Designing a minibinder against a DUF305 domain-containing protein

The starting design is a 65-residue minibinder that lays two helices against a DUF305 domain-containing protein from Actinoplanes. The structures and binding effects described here are all predictions, with no measurement behind them.

Target: MRLITVLTTVLLLTGCGGPAAPRPAPAPATTFGGTDRAWIEITLAMNEQVLPLLDAVPGHADGAAARDLAARVRVFTEAELPELRALHELAGLPAENPHMGMPMPGMVIDTELAAMTKLSGPGFDAAAIAKLDEVVAQAITLARGEQENGTDPRTRALAAEMLAARSA

Starting binder: MTVEEKIEREIEYFAGALRLAEDVFEEAIRRSSDGESVEAVRETMGIYTRQINEIFAKTLRRILA

This is the structural model for those sequences.
């Protein structure tokens, strides 16, 4: 058993020990489980944080490869953002997103972007392509996690759309 | 919502966030170049440990708010 799995198991056991009151009748927001809420926040932050990199590409890139990849990523990122924002509101999540600026694979953070824009054209292209490939791969990974463990039908449907967009 | 319901909701969020973070770091390790040294793997796991600690801290802040 991996360390993460062992830690998660221990936390679940310790966190669920209180006496159970009858649960109130679910509201529409109760279709959102813990995975749905986490996926929405992480994925929204990832899509919002990639926008500054996408904006920087036209002015810094030397080659078509970086420009073409950024253009493709922008198409589905911009299409997805309104849906993620709507789910964020429906799930009753706090306005402040705790994943904004969190360094994790697939997240574009400000200091990383600043370092990238100091590179010369071919150096910028290589770094931008590598980062955008990472963003795409991690979004696929996250969407699969939502498909596996999410409970909200609208959230699962958006995750399926994100998988399809990145597989085309 | 009761205090117990708030706590249970945040624990469920934390479990979801941890599971997703595990998948993200596993994929990041898989995507790193072949022949990555033991030291490069240690560095990646250090970043992952920091992420878990930040998720803990943010979950606790939500419970205490």
């Amino acid at each position: 058993m991996r360390l993460i799995t062992v830690l998660t198991t221990v936390l679940l056991l310790t966190g669920c020990g209180g006496p159970a009151a009858p649960r109130p009748a679910p509201a529409p927001a109760t279709t959102f489980g813990g995975t749905d809420r986490a996926w929405i926040e992480i994925t929204l932050a990832m899509n919002e944080q990639v926008l500054p990199l996408l904006d920087a590409v036209p002015g810094h890139a030397d080659g078509a490869a970086a420009r073409d990849l950024a253009a493709r990523v922008r198409v589905f990122t911009e299409a997805e953002l309104p849906e993620l924002r709507a789910l964020h509101e429906l799930a009753g999540l706090p306005a402040e997103n705790p994943h904004m600026g969190m360094p994790m694979p697939g997240m574009v953070i400000d200091t990383e972007l600043a370092a990238m824009t100091k590179l010369s054209g071919p150096g910028f292209d290589a770094a931008a392509i590598a980062k955008l490939d990472e963003v795409v791969a991690q979004a696929i990974t996250l969407a699969r996690g939502e498909q596996e463990n999410g409970t909200d039908p609208r959230t699962r449907a958006l995750a399926a759309e994100m998988l399809a967009a990145r597989s085309a | 919502m009761t205090v117990e319901e708030k706590i249970e909701r945040e624990i469920e969020y934390f479990a979801g966030a941890l599971r997703l973070a595990e998948d993200v770091f596993e994929e990041a390790i898989r995507r790193s170049s072949d022949g990555e040294s033991v030291e490069a793997v240690r560095e990646t796991m250090g970043i992952y440990t920091r992420q878990i600690n930040e998720i803990f801290a943010k979950t606790l802040r939500r419970i205490l708010a």

Binder helix 1 lies across the target's helices, with Y13 near target E41 and L20 among target A38, W39 and I42. Binder helix 2 runs beside a target loop containing P98, H99 and M102. Mutations always refer to the binder, and the starting design is the first running best.

1. What does E12N/L20M/E22R/R31L do to the starting design? Result: It is much less likely to bind, by the model, and cannot be placed reliably. Binder L20 originally nestles against target A38, W39, I42, L142 and G145, a largely nonpolar patch that flexible methionine may fill less well. Binder R31 meets target A137, while E12 and E22 make little or no contact. No single mutation can be blamed.

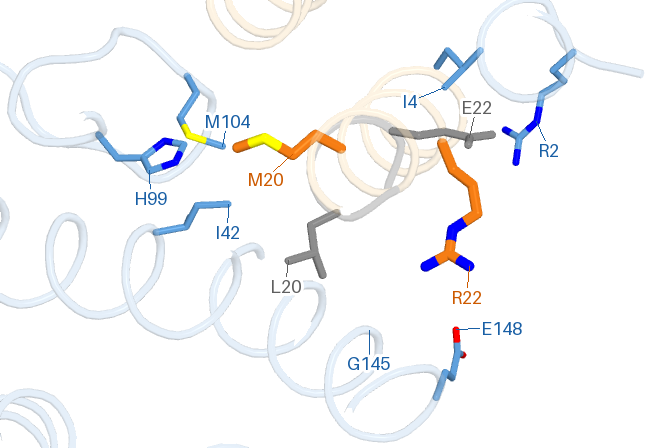
L20M and E22R overlaid on the earlier pose near target I42, M104 and E148, with old side chains gray, new ones orange and target residues blue. Here and below, any dashes link polar atoms that lie close in one sampled model; the text goes by what most predictions agree on, which may be fewer bonds.

2. How does F14N/K58R compare with the start? Result: Predicted binding is greatly improved, and this becomes the running best. Neither residue at binder position 14 holds a contact, and R58 gives up the lysine's contacts with target P98 and M102. Elsewhere on helix 2, binder Y48 gains a hydrogen bond to target H99, and binder T44 meets target P103. A better seating against the loop may be responsible, though the mutated residues' own contacts do not explain the gain.

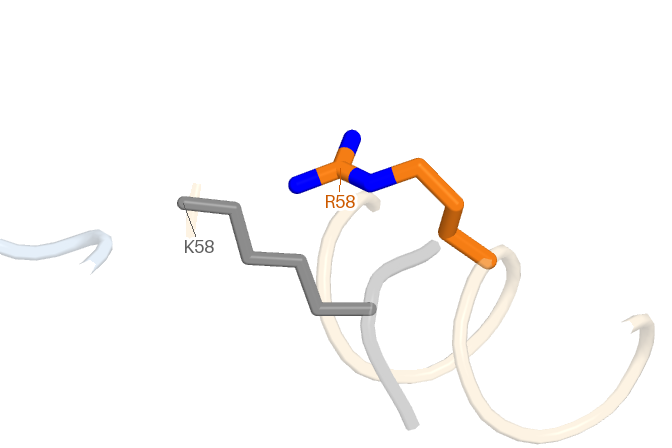
K58R, with the old binder overlaid on the new pose and no target residue near enough to draw.

3. With F14N/K58R carried forward, what follows from R9W/Y48F? Result: The pair is expected to hurt badly. Binder W9 keeps the arginine's contact with target R37 but loses a hydrogen bond to the backbone of target A91. Phenylalanine at 48 lacks the hydroxyl that bonds to target H99, and the ring's contacts with target M102 and M104 also vanish. That hydroxyl may hold the ring against the loop.

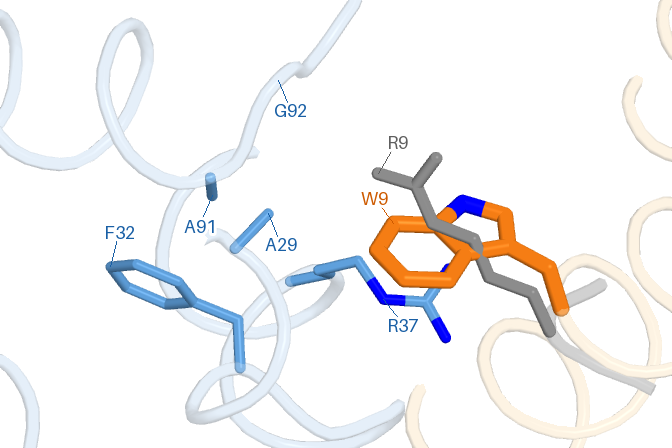
R9W beside target F32, R37 and A91.

4. What is the effect of R9K/F25M, both on helix 1? Result: Predicted binding falls sharply, and the binder shifts position. Binder K9 remains against target R37, still positive beside positive, without the bond to target A91. Binder M25 loses the contact that F25 makes with target P105. Aromatic rings stack well on proline, so that loss is a plausible contributor.

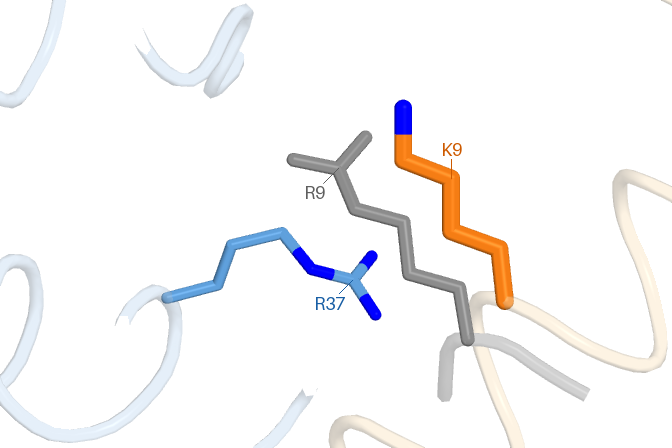
R9K near target R37, with the old binder overlaid on the new pose.

5. How does the design fare with Y13R/L20F? Result: By the model, it is far less likely to bind, and no dependable placement emerges. Binder Y13 normally rests against target R37, A38 and E41 and hydrogen bonds to E41 and H99. Arginine removes that ring and brings positive charge near target R37, while phenylalanine may be too bulky for the L20 site. Either could be responsible.

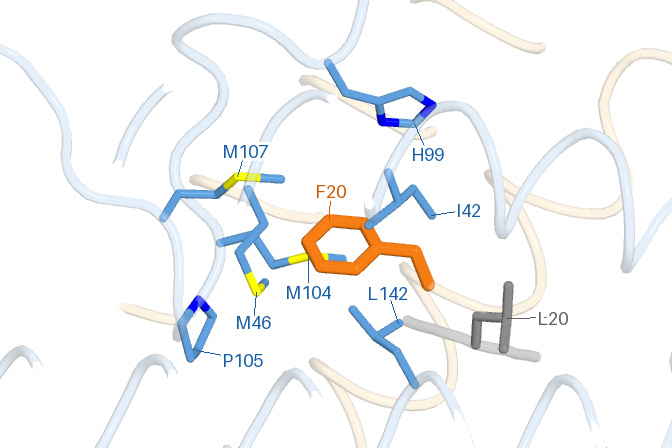
L20F overlaid on the earlier pose among target I42, M104 and L142.

6. What happens on helix 2 with I47L/Y48F? Result: Predicted binding is reduced. Binder L47 sits against target P103 and P105, where isoleucine only grazes P103. However, F48 again loses the tyrosine's contacts with target H99, M102 and M104. The repeat supports a role for the hydroxyl, although Y48F is not isolated.

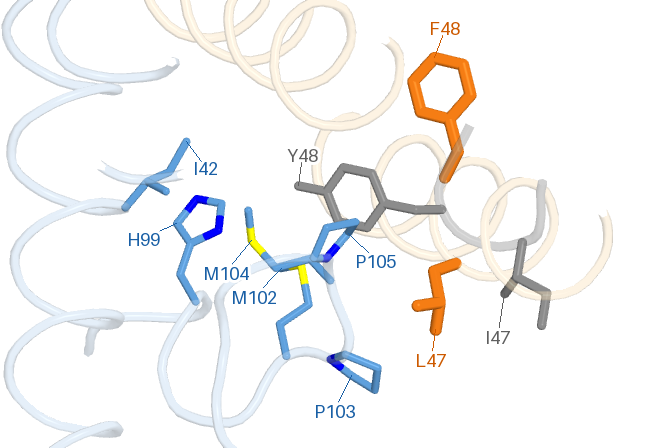
I47L and Y48F beside target H99, M102, P103, M104 and P105.

7. Does E12Y/V24A help or hurt? Result: It is expected to hurt severely, leaving the binder's position uncertain. Binder V24 touches target M104, P105, Q138 and L142, and alanine offers less surface there. Tyrosine puts a large ring where binder E12 only brushes target G34, T35 and R37. Lost contact and crowding are both possible causes.

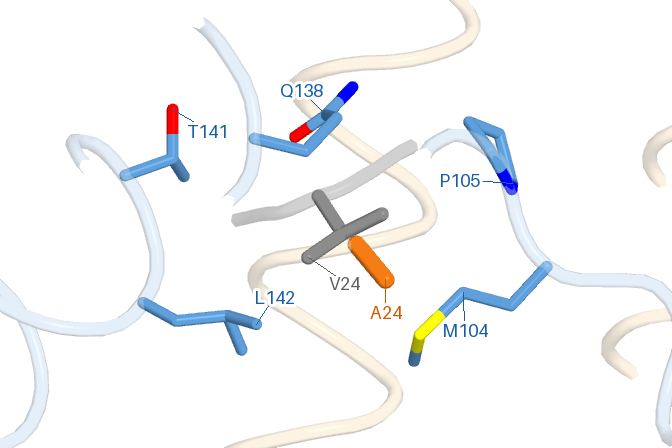
V24A overlaid on the earlier pose near target M104, P105, Q138 and L142.

8. What comes of the neighboring mutations E27D/A28E? Result: Predicted binding is essentially unchanged, so the running best stays. The shorter binder D27 trades side-by-side contact with target Q138 for a hydrogen bond. Binder E28 keeps alanine's contact with target P105 and also bonds to Q138, but approaches the like charge of target E134. The new bonds may offset that repulsion and the lost backbone hydrogen bond between binder V24 and target Q138.

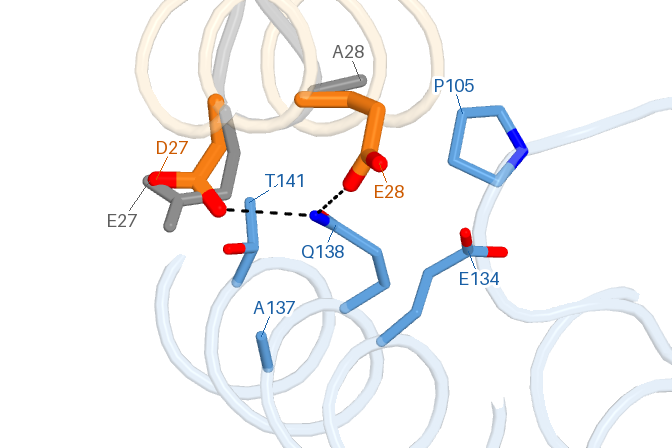
E27D and A28E near target P105, E134 and Q138.

9. Where does E12K/L20F/D23P/Q51Y leave the design? Result: It is much less likely to bind, by the model, which finds no trustworthy arrangement. Binder position 20 again grows bulkier. Proline removes the charge of binder D23 near target E148 but is liable to bend helix 1. The charge reversal at 12 and the ring replacing binder Q51, beside target M102, cannot be judged separately.

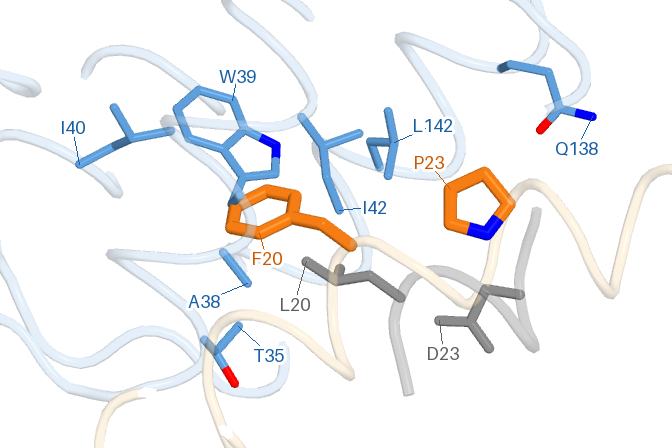
L20F and D23P overlaid on the earlier pose near target W39, I42, Q138 and L142.

10. What does E10W/A21K do on helix 1? Result: Predicted binding is greatly reduced, with no reliable docking position. Binder E10 only skims target R37, and binder A21 only skims target M104, so lost contacts explain little. The larger replacements may not fit, and lysine would bring a charge toward a nonpolar methionine.

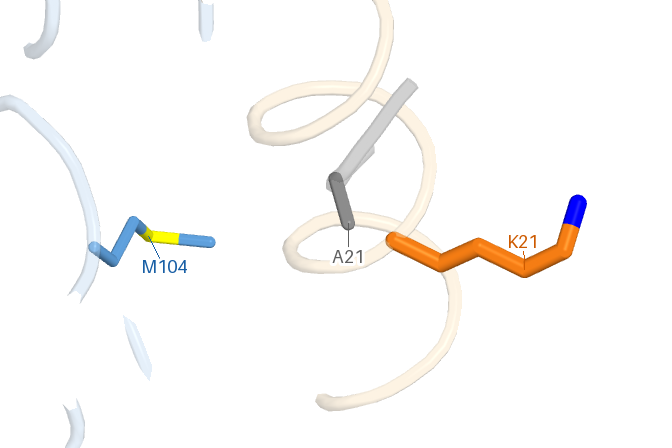
A21K overlaid on the earlier pose beside target M104.

11. How does R9Q/D23G/S37E/I55H compare with the running best? Result: Predicted binding is improved, and all four mutations are carried forward. Neutral binder Q9 hydrogen bonds to target R37 without arginine's like charge, and G23 removes an acid near target E148. Binder H55 keeps isoleucine's contact with target P98, while binder position 37 stays off the interface. Relief of repulsion is a reasonable inference, though no mutation is isolated. The bond to target A91 disappears here too, so it seems dispensable.

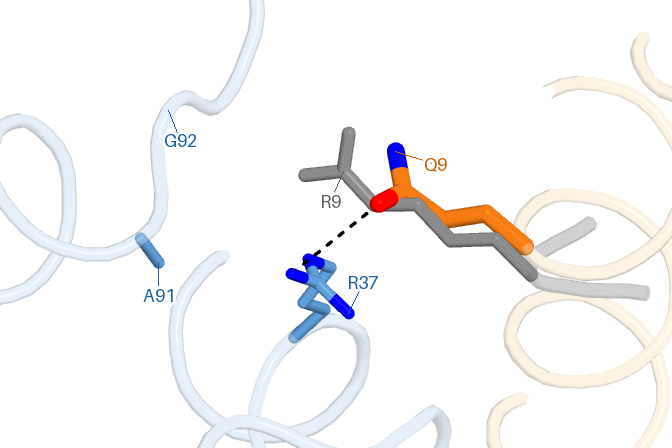
R9Q beside target R37, A91 and G92.

12. On this new running best, what is the effect of Y13L/L20S? Result: A large loss of binding is predicted, and the binder's placement becomes unreliable. Leucine at 13 cannot make tyrosine's hydrogen bonds to target E41 and H99. Small, polar serine at 20 would leave the patch around target W39 and I42 poorly covered.

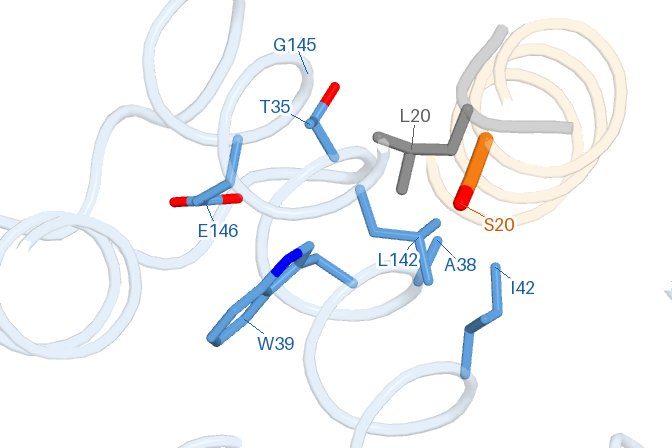
L20S overlaid on the earlier pose near target T35, A38, W39 and I42.

13. What follows from E12D/Y13R? Result: The design is less likely to bind, by the model. Binder D12, like the glutamate, just brushes target G34. Binder R13 forms a salt bridge with target E41, but sits near positive target R37 and loses tyrosine's ring contacts and its bond to target H99. The salt bridge apparently cannot replace them.

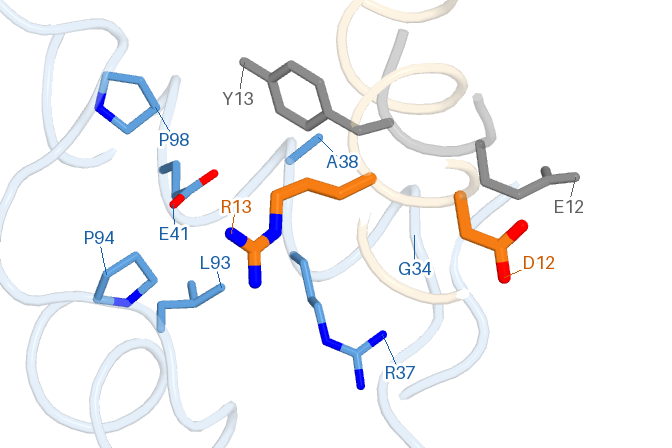
E12D and Y13R near target G34, R37, A38 and E41.

14. How does the design respond to R19A/V24S? Result: The pair is expected to make little difference and is not kept. Binder A19 loses arginine's contact with target N149. Binder S24 gives up valine's nonpolar contacts but keeps the backbone hydrogen bond with target Q138 and adds another bond to it. Polar contact may compensate here in a way that alanine could not, or E12Y may account for the loss in design 7.

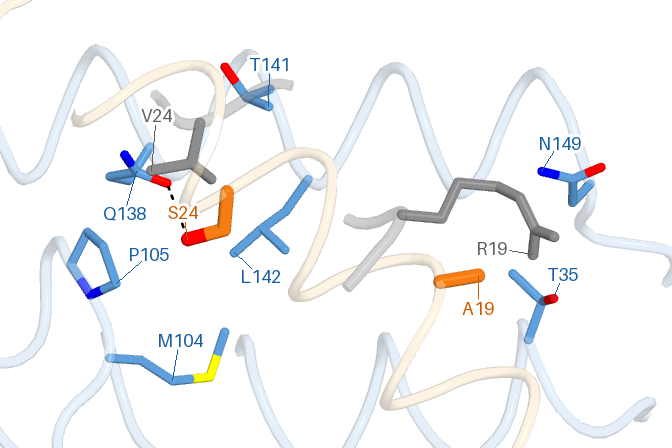
R19A and V24S near target P105, Q138, L142 and N149.

15. What happens with Y13N/R19K/F25M/R31Q? Result: These mutations are expected to hurt. Binder N13 hydrogen bonds to target R37 but no longer reaches A38, E41 or H99, and binder M25 again loses target P105. Binder K19 and Q31 keep only faint contact with target N149 and A137, respectively. Since the design tolerates R19A alongside V24S, position 19 is a less likely cause than the lost rings.

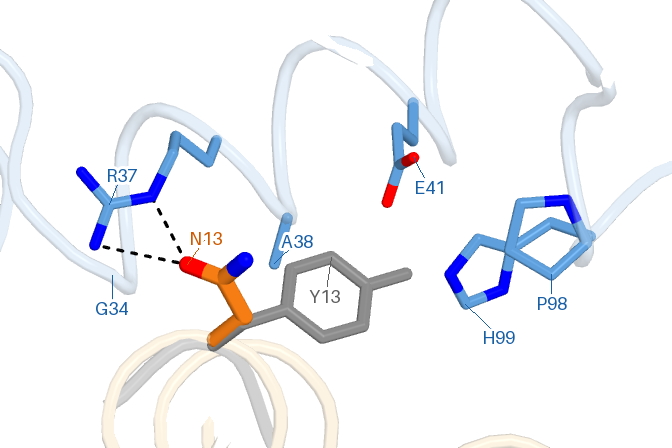
Y13N near target R37, A38, E41 and H99.

16. What does Y13N/G16S/F25V/E27Y do? Result: Predicted binding drops steeply, and the binder moves on the target. None of the new side chains holds a steady contact, so the links from binder Y13 to target E41, F25 to P105 and E27 to Q138 all go. Binder G16 lies close to target G34, T35 and A38, where even serine may crowd the helix.

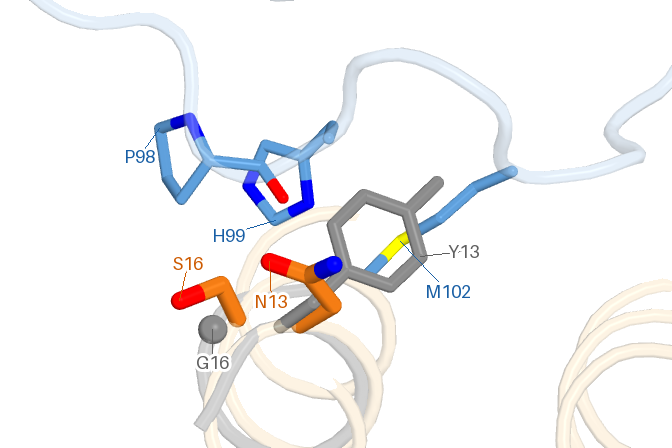
Y13N and G16S near target P98, H99 and M102, with the old binder overlaid on the new pose.

17. What comes of R19P/L20M/E27K/Y48L? Result: The model makes binding far less likely and cannot settle on a placement. Proline at 19 probably distorts helix 1 just as neighboring L20 is replaced. Leucine at 48 cannot hydrogen bond to target H99, and K27 reverses the binder's charge beside target Q138. Their effects cannot be separated.

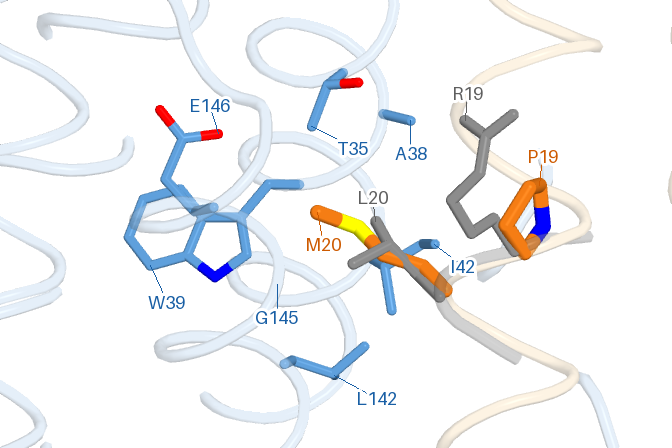
R19P and L20M near target T35, W39, I42 and L142.

18. Does E27N/I52M change the picture? Result: Predicted binding stays about level, and the running best remains. Binder N27 stays against target Q138 and adds hydrogen bonds to it and T141. Binder M52 reaches target H99 and M102, which isoleucine scarcely meets. These gains may be cancelled by losses elsewhere, including the bond from binder Y13 to target H99.

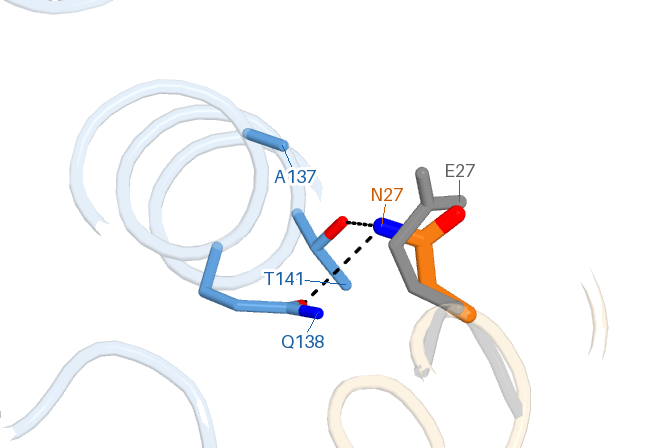
E27N beside target A137, Q138 and T141.

The best design overall is design 11, which carries R9Q/F14N/D23G/S37E/I55H/K58R. It has a confidently modelled interface and is predicted to bind much better than the start.

Final binder: MTVEEKIEQEIEYNAGALRLAEGVFEEAIRRSSDGEEVEAVRETMGIYTRQINEHFARTLRRILA

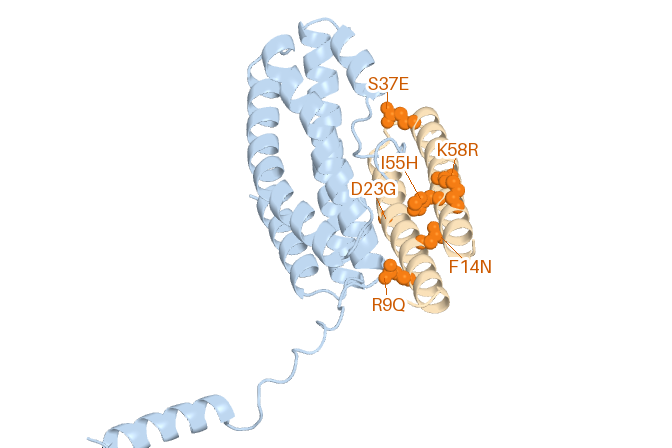
The final complex, with the target pale blue, the binder pale orange and side chains that differ from the start as orange spheres.

For this target, the predictions favor leucine at binder position 20, against target A38, W39 and I42, and tyrosines at 13 and 48, offering rings and hydroxyls around target E41, H99 and the loop methionines. They also favor F25 against target P105. Every design replacing one of these fares worse, although always with other mutations present. Neutral residues at binder 9 and 23 appear to suit the nearby target R37 and E148, while binder 24, 27 and 28 tolerate polar side chains that hydrogen bond to target Q138. The predictions argue against prolines within helix 1 and, more tentatively, against larger side chains at binder 10, 12, 16 and 21, where the target lies close by.